Interviewer: What is the target, and where does the binder sit?

Designer: It is the ferric uptake regulation protein from Betaproteobacteria. A 90-residue minibinder pairs its first strand with a strand near the target's C-terminus and also contacts neighbouring strands and loops. Structures and outcomes alike are computed, with a model's score standing in for lab measurement.

Interviewer: The target sequence is: MMNTYASSDAIACLRQAGIPVTHQRIEIARALFSAPVHLSADQIWAKVLEASPDVSRATVYNTLRLFSEKKMIRELFVDPQRVVYDSTTAPHYHLYNIDSGEVRDISDDELRVIGQPRLPAGVVLDAIDVIVRVRNRAV

The starting binder is: NDDEEDNKKPRITIVVKFTARNGEKWNIIIYIFLEDPESIKVTLLRIIGGEHYRIRVERITAEFDLEVFQKIVEKMIAIVEEIIAEEENQ

Folding the sequences together gives this model.
């Protein structure tokens, strides 16, 4: 069964987040929310260009920052210099293949983390991400 | 180059994202290297306008457990609170 995400779905999502609707934001939302993704900003831009060739890289980056601020997506630091955007915002963990660059979700049945740190007053825990880095077996 | 060599190693990465008392966003990144699991690398990042600023890098030799995790988080947040306090007094 195919997942689809129409422009009307994107418009509703943007309105619920209090984000003024633009064509560019609709297409970025469709790239992110049509299926679960783990994509870099450049990969998202490439995907958006298929539907809307006039969307600039700067527009994509600024929109991703806005979506992250509104908690519509999450930033994953798979490497110190490499961020991917995760369209699934519920807490879960990731497996990163350092050879292929592929990022996938780890299900609750595969890995479960129990506990949270104690924090001082006035400090808010926003998230804990766990990334398991793997590589391909040598042949 | 320690950073380049570390990037090639299989590891578990734990990212603790928090908002400090002044509303600023911070990340604590904990690397546990599978080939040397008592070698723990901790990086503290300050997040301003979507940009990430590396404030501290520490290496710790310890068996990772909840006590070590709690101590790392407490130490990194104490550094953040000291920075905030210094900036408020200027």
């Amino acid at each position: 069964m195919m997942n689809t995400y129409a422009s009307s779905d994107a418009i509703a999502c943007l309105r619920q987040a209090g984000i003024p609707v633009t064509h560019q934001r609709i297409e970025i939302a469709r790239a992110l929310f049509s299926a679960p993704v783990h994509l870099s900003a450049d990969q998202i831009w490439a995907k958006v260009l298929e539907a809307s060739p006039d969307v600039s890289r700067a527009t994509v980056y600024n929109t991703l920052r806005l979506f992250s601020e509104k908690k519509m997506i999450r930033e994953l630091f798979v490497d110190p210099q490499r961020v991917v955007y995760d369209s699934t915002t519920a807490p879960h963990y990731h497996l990163y293949n350092i050879d292929s660059g592929e990022v996938r979700d780890i299900s609750d049945d595969e890995l479960r983390v129990i506990g949270q740190p104690r924090l001082p007053a006035g400090v808010v825990l926003d998230a804990i991400d766990v990334i398991v880095r793997v590589r391909n077996r040598a042949v | 180059n320690d950073d380049e060599e570390d990037n090639k190693k299989p590891r578990i990465t734990i990212v603790v994202k928090f908002t400090a008392r002044n509303g600023e966003k911070w990340n604590i990144i904990i690397y546990i290297f599978l080939e040397d699991p008592e070698s723990i690398k901790v990086t503290l990042l300050r997040i301003i306008g979507g940009e990430h600023y590396r404030i501290r890098v520490e290496r710790i030799t310890a068996e990772f457990d909840l006590e070590v995790f709690q101590k790392i988080v407490e130490k990194m947040i104490a550094i953040v609170e000291e920075i905030i306090a210094e900036e408020e007094n200027q």

We compare each variant with the reference, the best design so far. What happens with binder replacements F18Y and K25R?

Designer: F18 rests against target V123, and K25 forms a salt bridge with target D126. The variant is level by the score, so the reference stays. Y18 keeps the V123 contact, while R25 has no steady partner. A new salt bridge from binder E74 to target R118 may offset that loss.

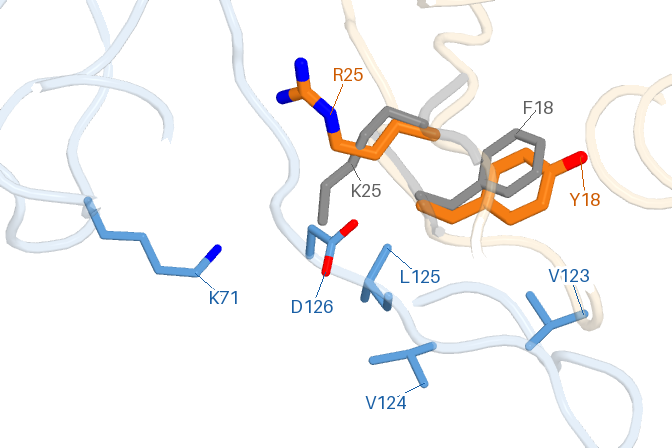
F18Y and K25R near target V123 and D126, with old side chains gray, new ones orange and target residues blue. Throughout, dashed lines are the polar contacts of just the one model drawn; a bond that most other predictions lack is treated as absent in the text.

Interviewer: What about Y31Q?

Designer: Y31 only grazes target P80. The score is essentially unchanged, and the replacement is not kept. Glutamine sits more fully against P80, apparently too small a gain to matter here.

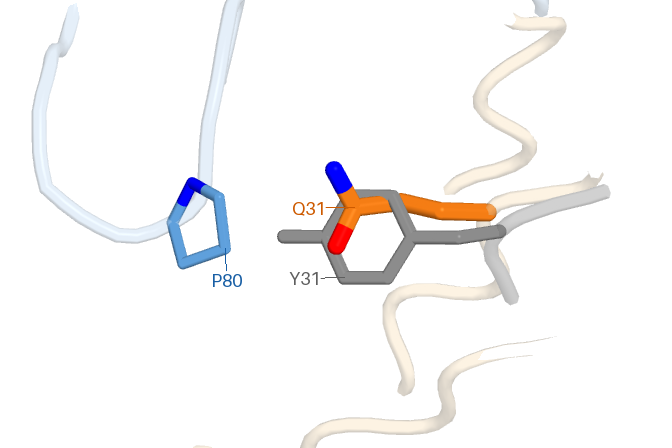
Y31Q beside target P80.

Interviewer: And V15M with F18G?

Designer: Both lie in the first strand, where V15 pairs its backbone with target D129 and F18 touches target V123. This variant is inferior by the score and is dropped. No reliable binding arrangement is predicted. Flexible glycine may destabilize the pairing strand, but its effect cannot be separated from methionine's.

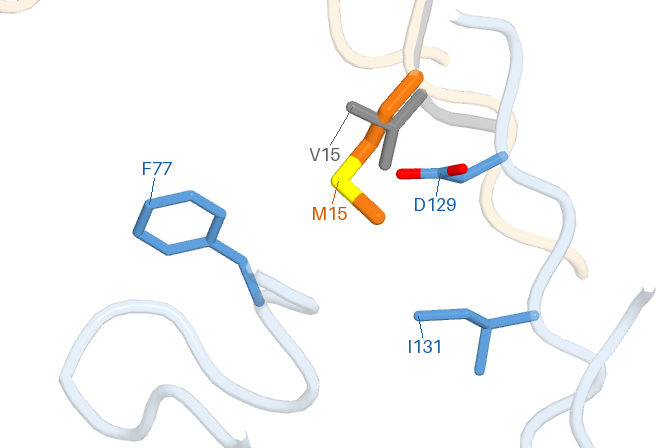
V15M near target F77, D129 and I131.

Interviewer: How does R11S fare?

Designer: R11, in the same strand, forms a salt bridge with target D79 and pairs its backbone with target R133, bringing two positive side chains close. The variant is superior by the score and becomes the reference. Serine keeps the pairing and adds a hydrogen bond to R133, while binder P10 meets target R135. Relieving the repulsion probably outweighs losing the salt bridge.

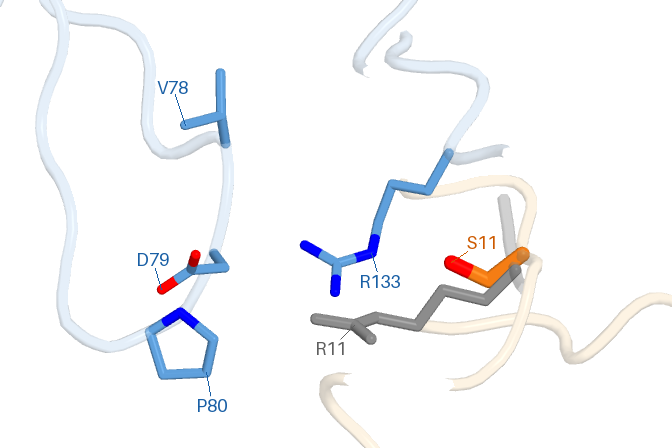
R11S near target D79 and R133.

Interviewer: What does F69I do?

Designer: F69, in the second helix, lies against target P117. The result is a tie, so phenylalanine stays. Isoleucine makes no lasting target contact, but binder Q70 now touches P117, perhaps compensating.

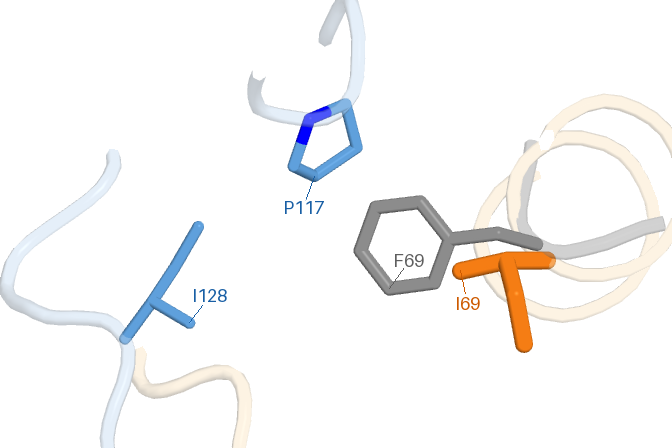
F69I near target P117 and I128.

Interviewer: And F18L?

Designer: F18 contacts target V123. The variant scores about the same and is set aside. Leucine touches target L125 instead, suggesting that this position can use different bulky side chains against the target's hydrophobic residues.

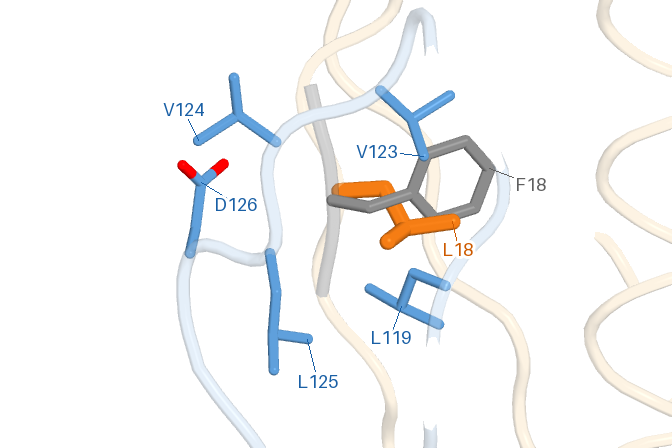
F18L near target V123 and L125.

Interviewer: What about Y31N with I47V?

Designer: Y31 brushes target P80, and I47, in the third strand, has no steady target partner. The score hardly moves, and neither is kept. N31 only skims target R133 and V47 remains unengaged, so the interface seems little altered.

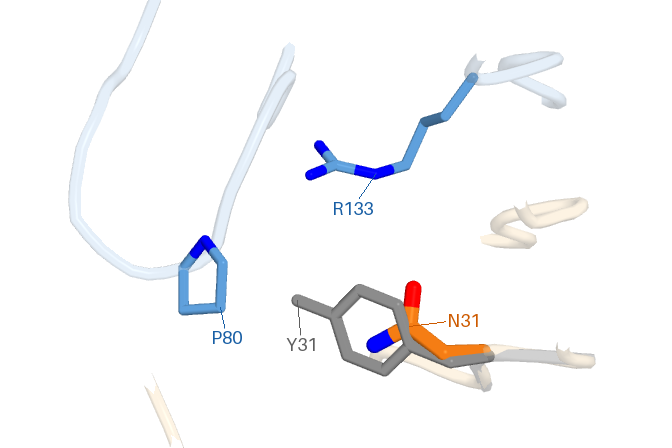
Y31N near target P80 and R133.

Interviewer: And Y31Q with F69A?

Designer: Y31 lightly touches target P80, while F69 leans on target P117. By the score the pair is superior, and both enter the reference. Q31 settles against P80, A69 loses the P117 contact, and binder D3 and N7 gain contacts with target Q81 and D79, respectively. Those additions may explain the gain. Neither replacement earns sole credit, since Y31Q alone ties in the starting binder and F69A is not isolated.

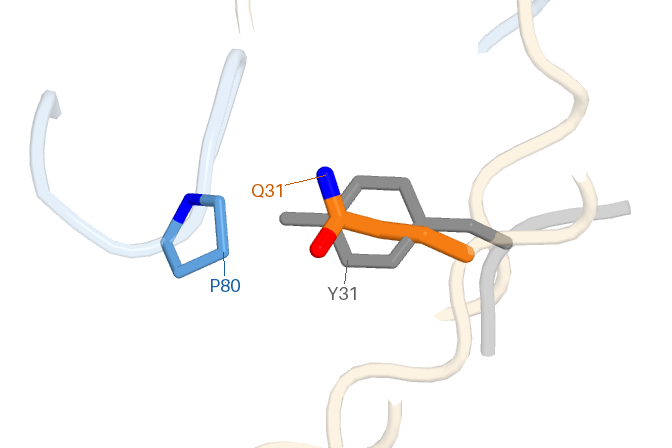
Y31Q next to target P80.

Interviewer: What comes of V16E with I29W?

Designer: V16 grazes target P117, L125 and A127, and I29, in the second strand, rests on target F77 and P80. The variant is inferior by the score and is discarded. E16 contacts target P117 and I128, and W29 spreads across target F77 through P80, but binder D3 and N7 lose contacts. A charge in hydrophobic surroundings or crowding by tryptophan could be responsible.

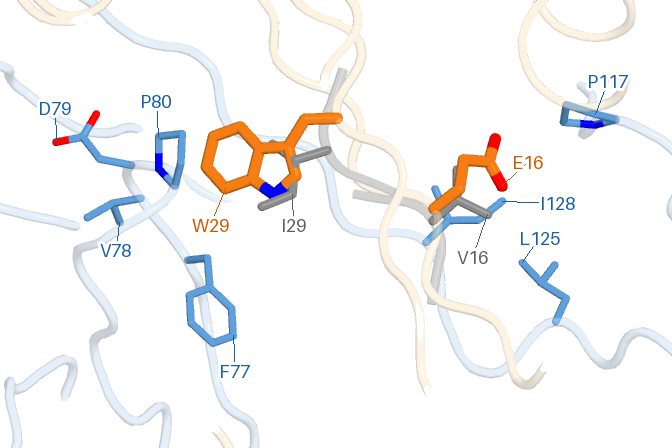
V16E and I29W near target F77, P80, P117 and I128.

Interviewer: How about A20Y?

Designer: A20, at the first strand's end, scarcely reaches target G122. The variant is comparable by the score, so alanine remains. Tyrosine contacts target V123 while binder I77 loses it, possibly an even exchange.

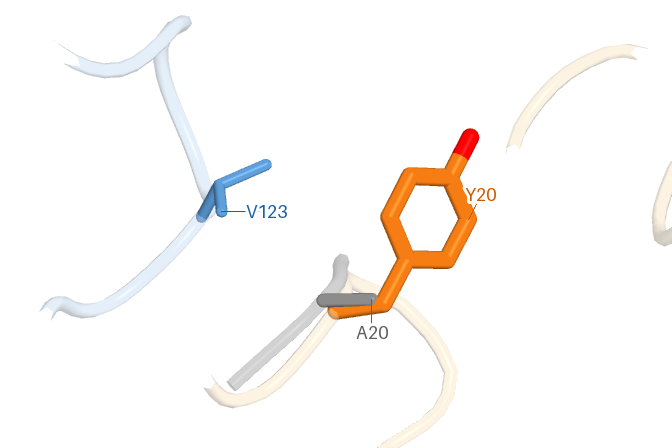
A20Y beside target V123.

Interviewer: And T13L?

Designer: T13, in the first strand, pairs its backbone with target I131. This variant is far superior by the score and becomes the reference. Leucine preserves the pairing and packs against target F77, D79 and R133, while binder K9 gains a backbone hydrogen bond to R133. The longer nonpolar side chain probably covers the aromatic ring and the carbon portions of the charged residues, a surface threonine leaves unused.

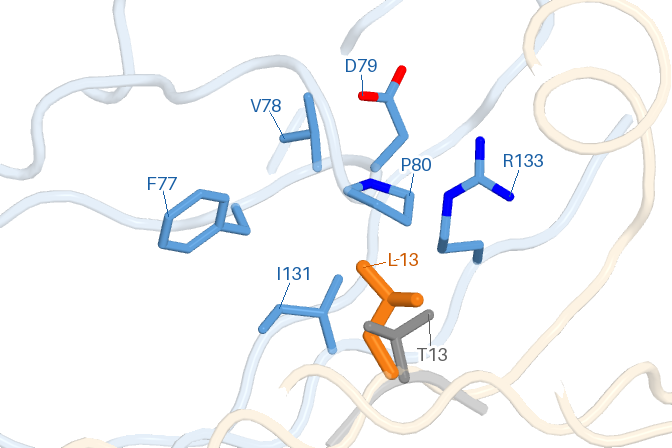
T13L among target F77, D79, I131 and R133.

Interviewer: What does K8L do?

Designer: K8, in the first helix, hydrogen-bonds to target R135 through its backbone. There is no appreciable change in score, and lysine stays. Leucine makes the same bond, which likely explains the tolerance.

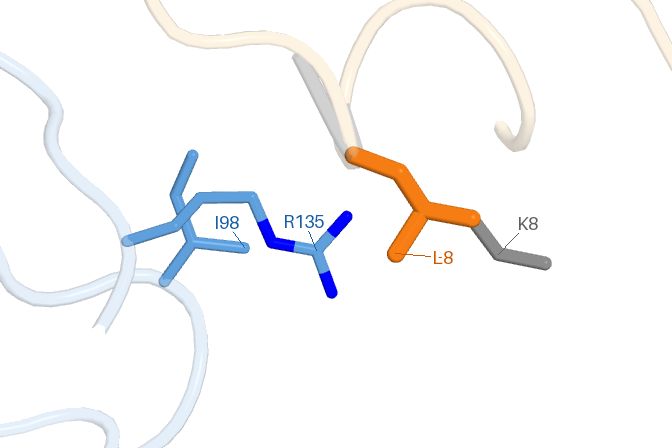
K8L near target I98 and R135.

Interviewer: And N7D with L34E?

Designer: N7, in the first helix, hydrogen-bonds to target D79 and Q81, and loop residue L34 brushes target R133. The pair is inferior by the score and is not kept. D7 loses both bonds and puts a negative charge beside D79, while E34 has no steady partner. Repulsion is a plausible cause, though L34E may contribute.

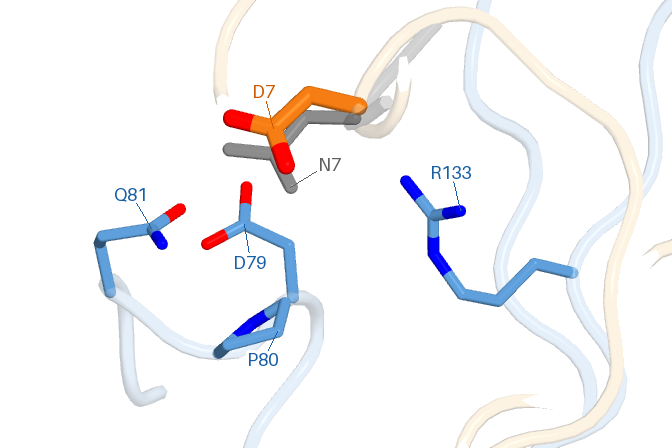
N7D near target D79, Q81 and R133.

Interviewer: What about L13Y with T19K?

Designer: L13 covers target F77, D79 and R133. T19 pairs with target V124 and hydrogen-bonds to target D126. By the score this variant is inferior, so the reference holds. Both positions keep their strand pairing, but Y13 leaves F77 for target V78 and P80, and K19 loses the D126 bonds and approaches positive target K71. Either poorer packing or the disrupted polar contacts could account for it.

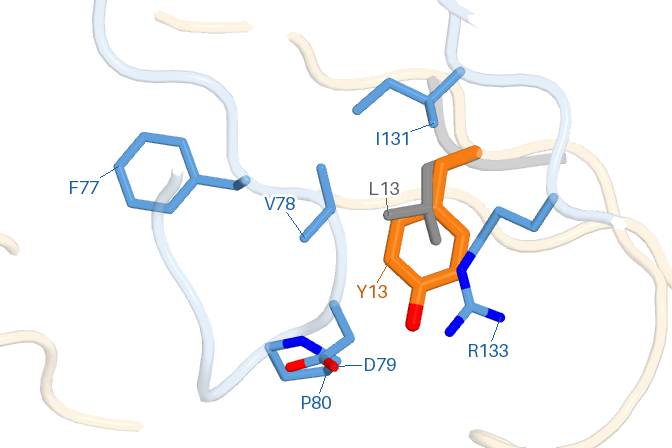
L13Y among target F77, V78, D79, P80 and R133.

Interviewer: How does G50L fare?

Designer: Loop residue G50 only skims target R65 and E75. The variant ties and is left aside. Leucine contacts target Y61, L64, R65 and Y85, but binder E51 loses its salt bridge to R65. The contacts do not clearly explain why so much added packing brings no gain.

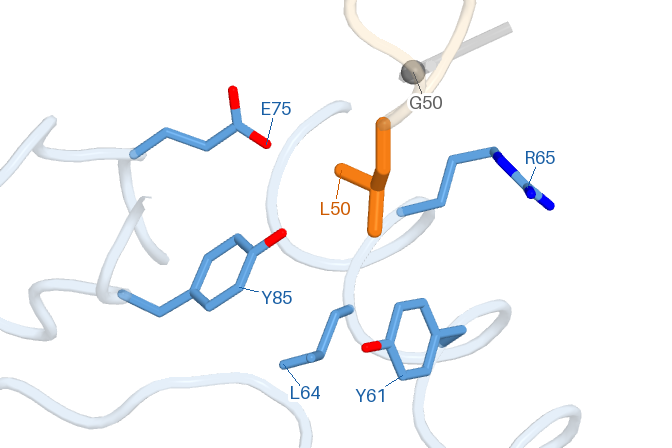
G50L near target Y61, L64, R65 and Y85.

Interviewer: And N7D with H52I?

Designer: N7 bonds to target D79 and Q81. H52, in the fourth strand, hydrogen-bonds to target E75 and touches target F77. The pair is far inferior by the score and is dropped. D7 again sits near negative D79, and I52 keeps F77 but cannot bond to E75. Losing polar contacts at both places may compound the damage, although neither replacement is isolated.

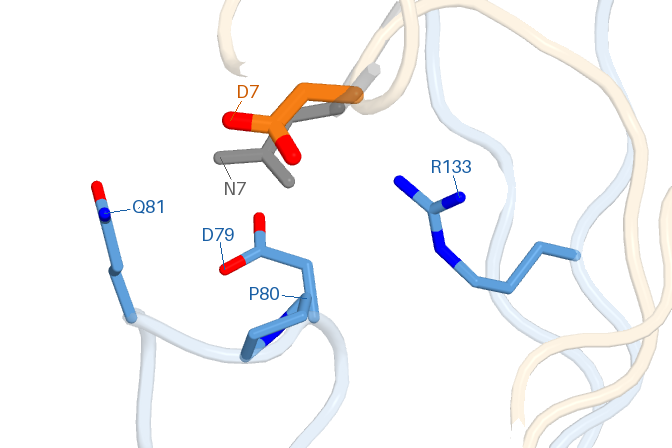
N7D beside target D79, P80 and Q81.

Interviewer: What happens with E51K and I77V?

Designer: E51, in the fourth strand, forms a salt bridge with target R65, and I77, in the second helix, touches target P120 and V123. The score stays about level, and neither is adopted. K51 hardly reaches R65, and V77 retains only P120, so the lost contacts appear dispensable.

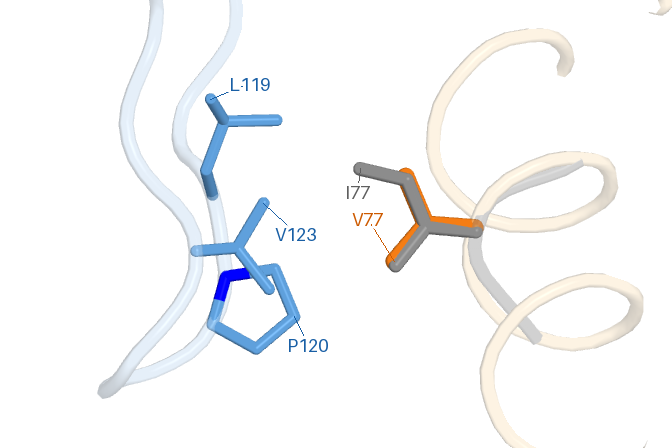
I77V near target P120 and V123.

Interviewer: And K8G with L66H?

Designer: K8 makes its backbone bond to target R135, and L66, in the second helix, rests on target G115. The variant is on a par with the reference, which stands. Glycine keeps the bond, while H66 has no steady partner, suggesting that the G115 contact adds little.

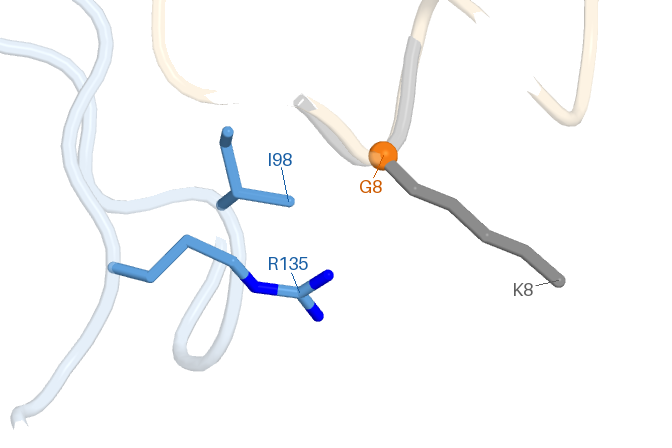
K8G near target I98 and R135.

Interviewer: Which design is best overall?

Designer: The one carrying R11S, T13L, Y31Q and F69A. It is far superior to the start by the score, and its interface is predicted with confidence, though real binding is unknown.

Its sequence is: NDDEEDNKKPSILIVVKFTARNGEKWNIIIQIFLEDPESIKVTLLRIIGGEHYRIRVERITAEFDLEVAQKIVEKMIAIVEEIIAEEENQ

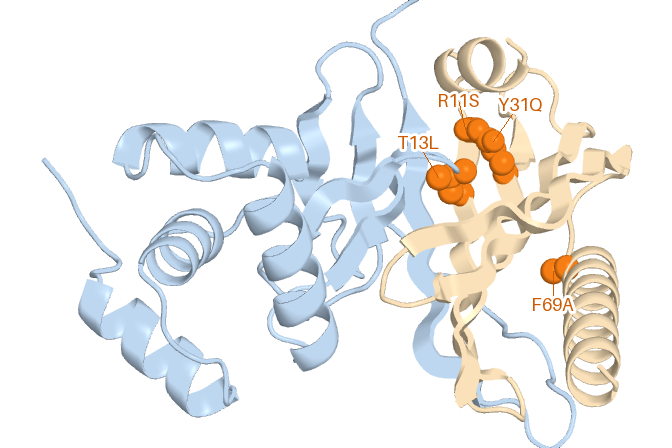
The final complex, with the target pale blue, the binder pale orange and side chains that differ from the start as orange spheres.

Interviewer: What does this target want from a binder?

Designer: The predictions favor an intact first strand, with binder positions 11, 13, 15, 17 and 19 pairing along target V124 to R133. The clearest preferences are leucine at 13, against target F77, D79 and R133, and a small neutral polar residue, serine, at 11 beside R133. Glutamine at 31 and alanine at 69 are favored as a pair.

With less certainty, because the evidence comes from paired replacements, they favor hydrogen-bonding side chains facing the target's acids: binder N7 at D79, T19 at D126 and H52 at E75. Binder position 18 accepts several bulky residues, and position 8 tolerates very different ones.

They disfavor arginine at binder position 11, and the combinations that put an acid at 7 or 16, glycine at 18, or tyrosine at 13 with lysine at 19. Extra contacts alone, as at binder positions 20 and 50, do not ensure stronger predicted binding.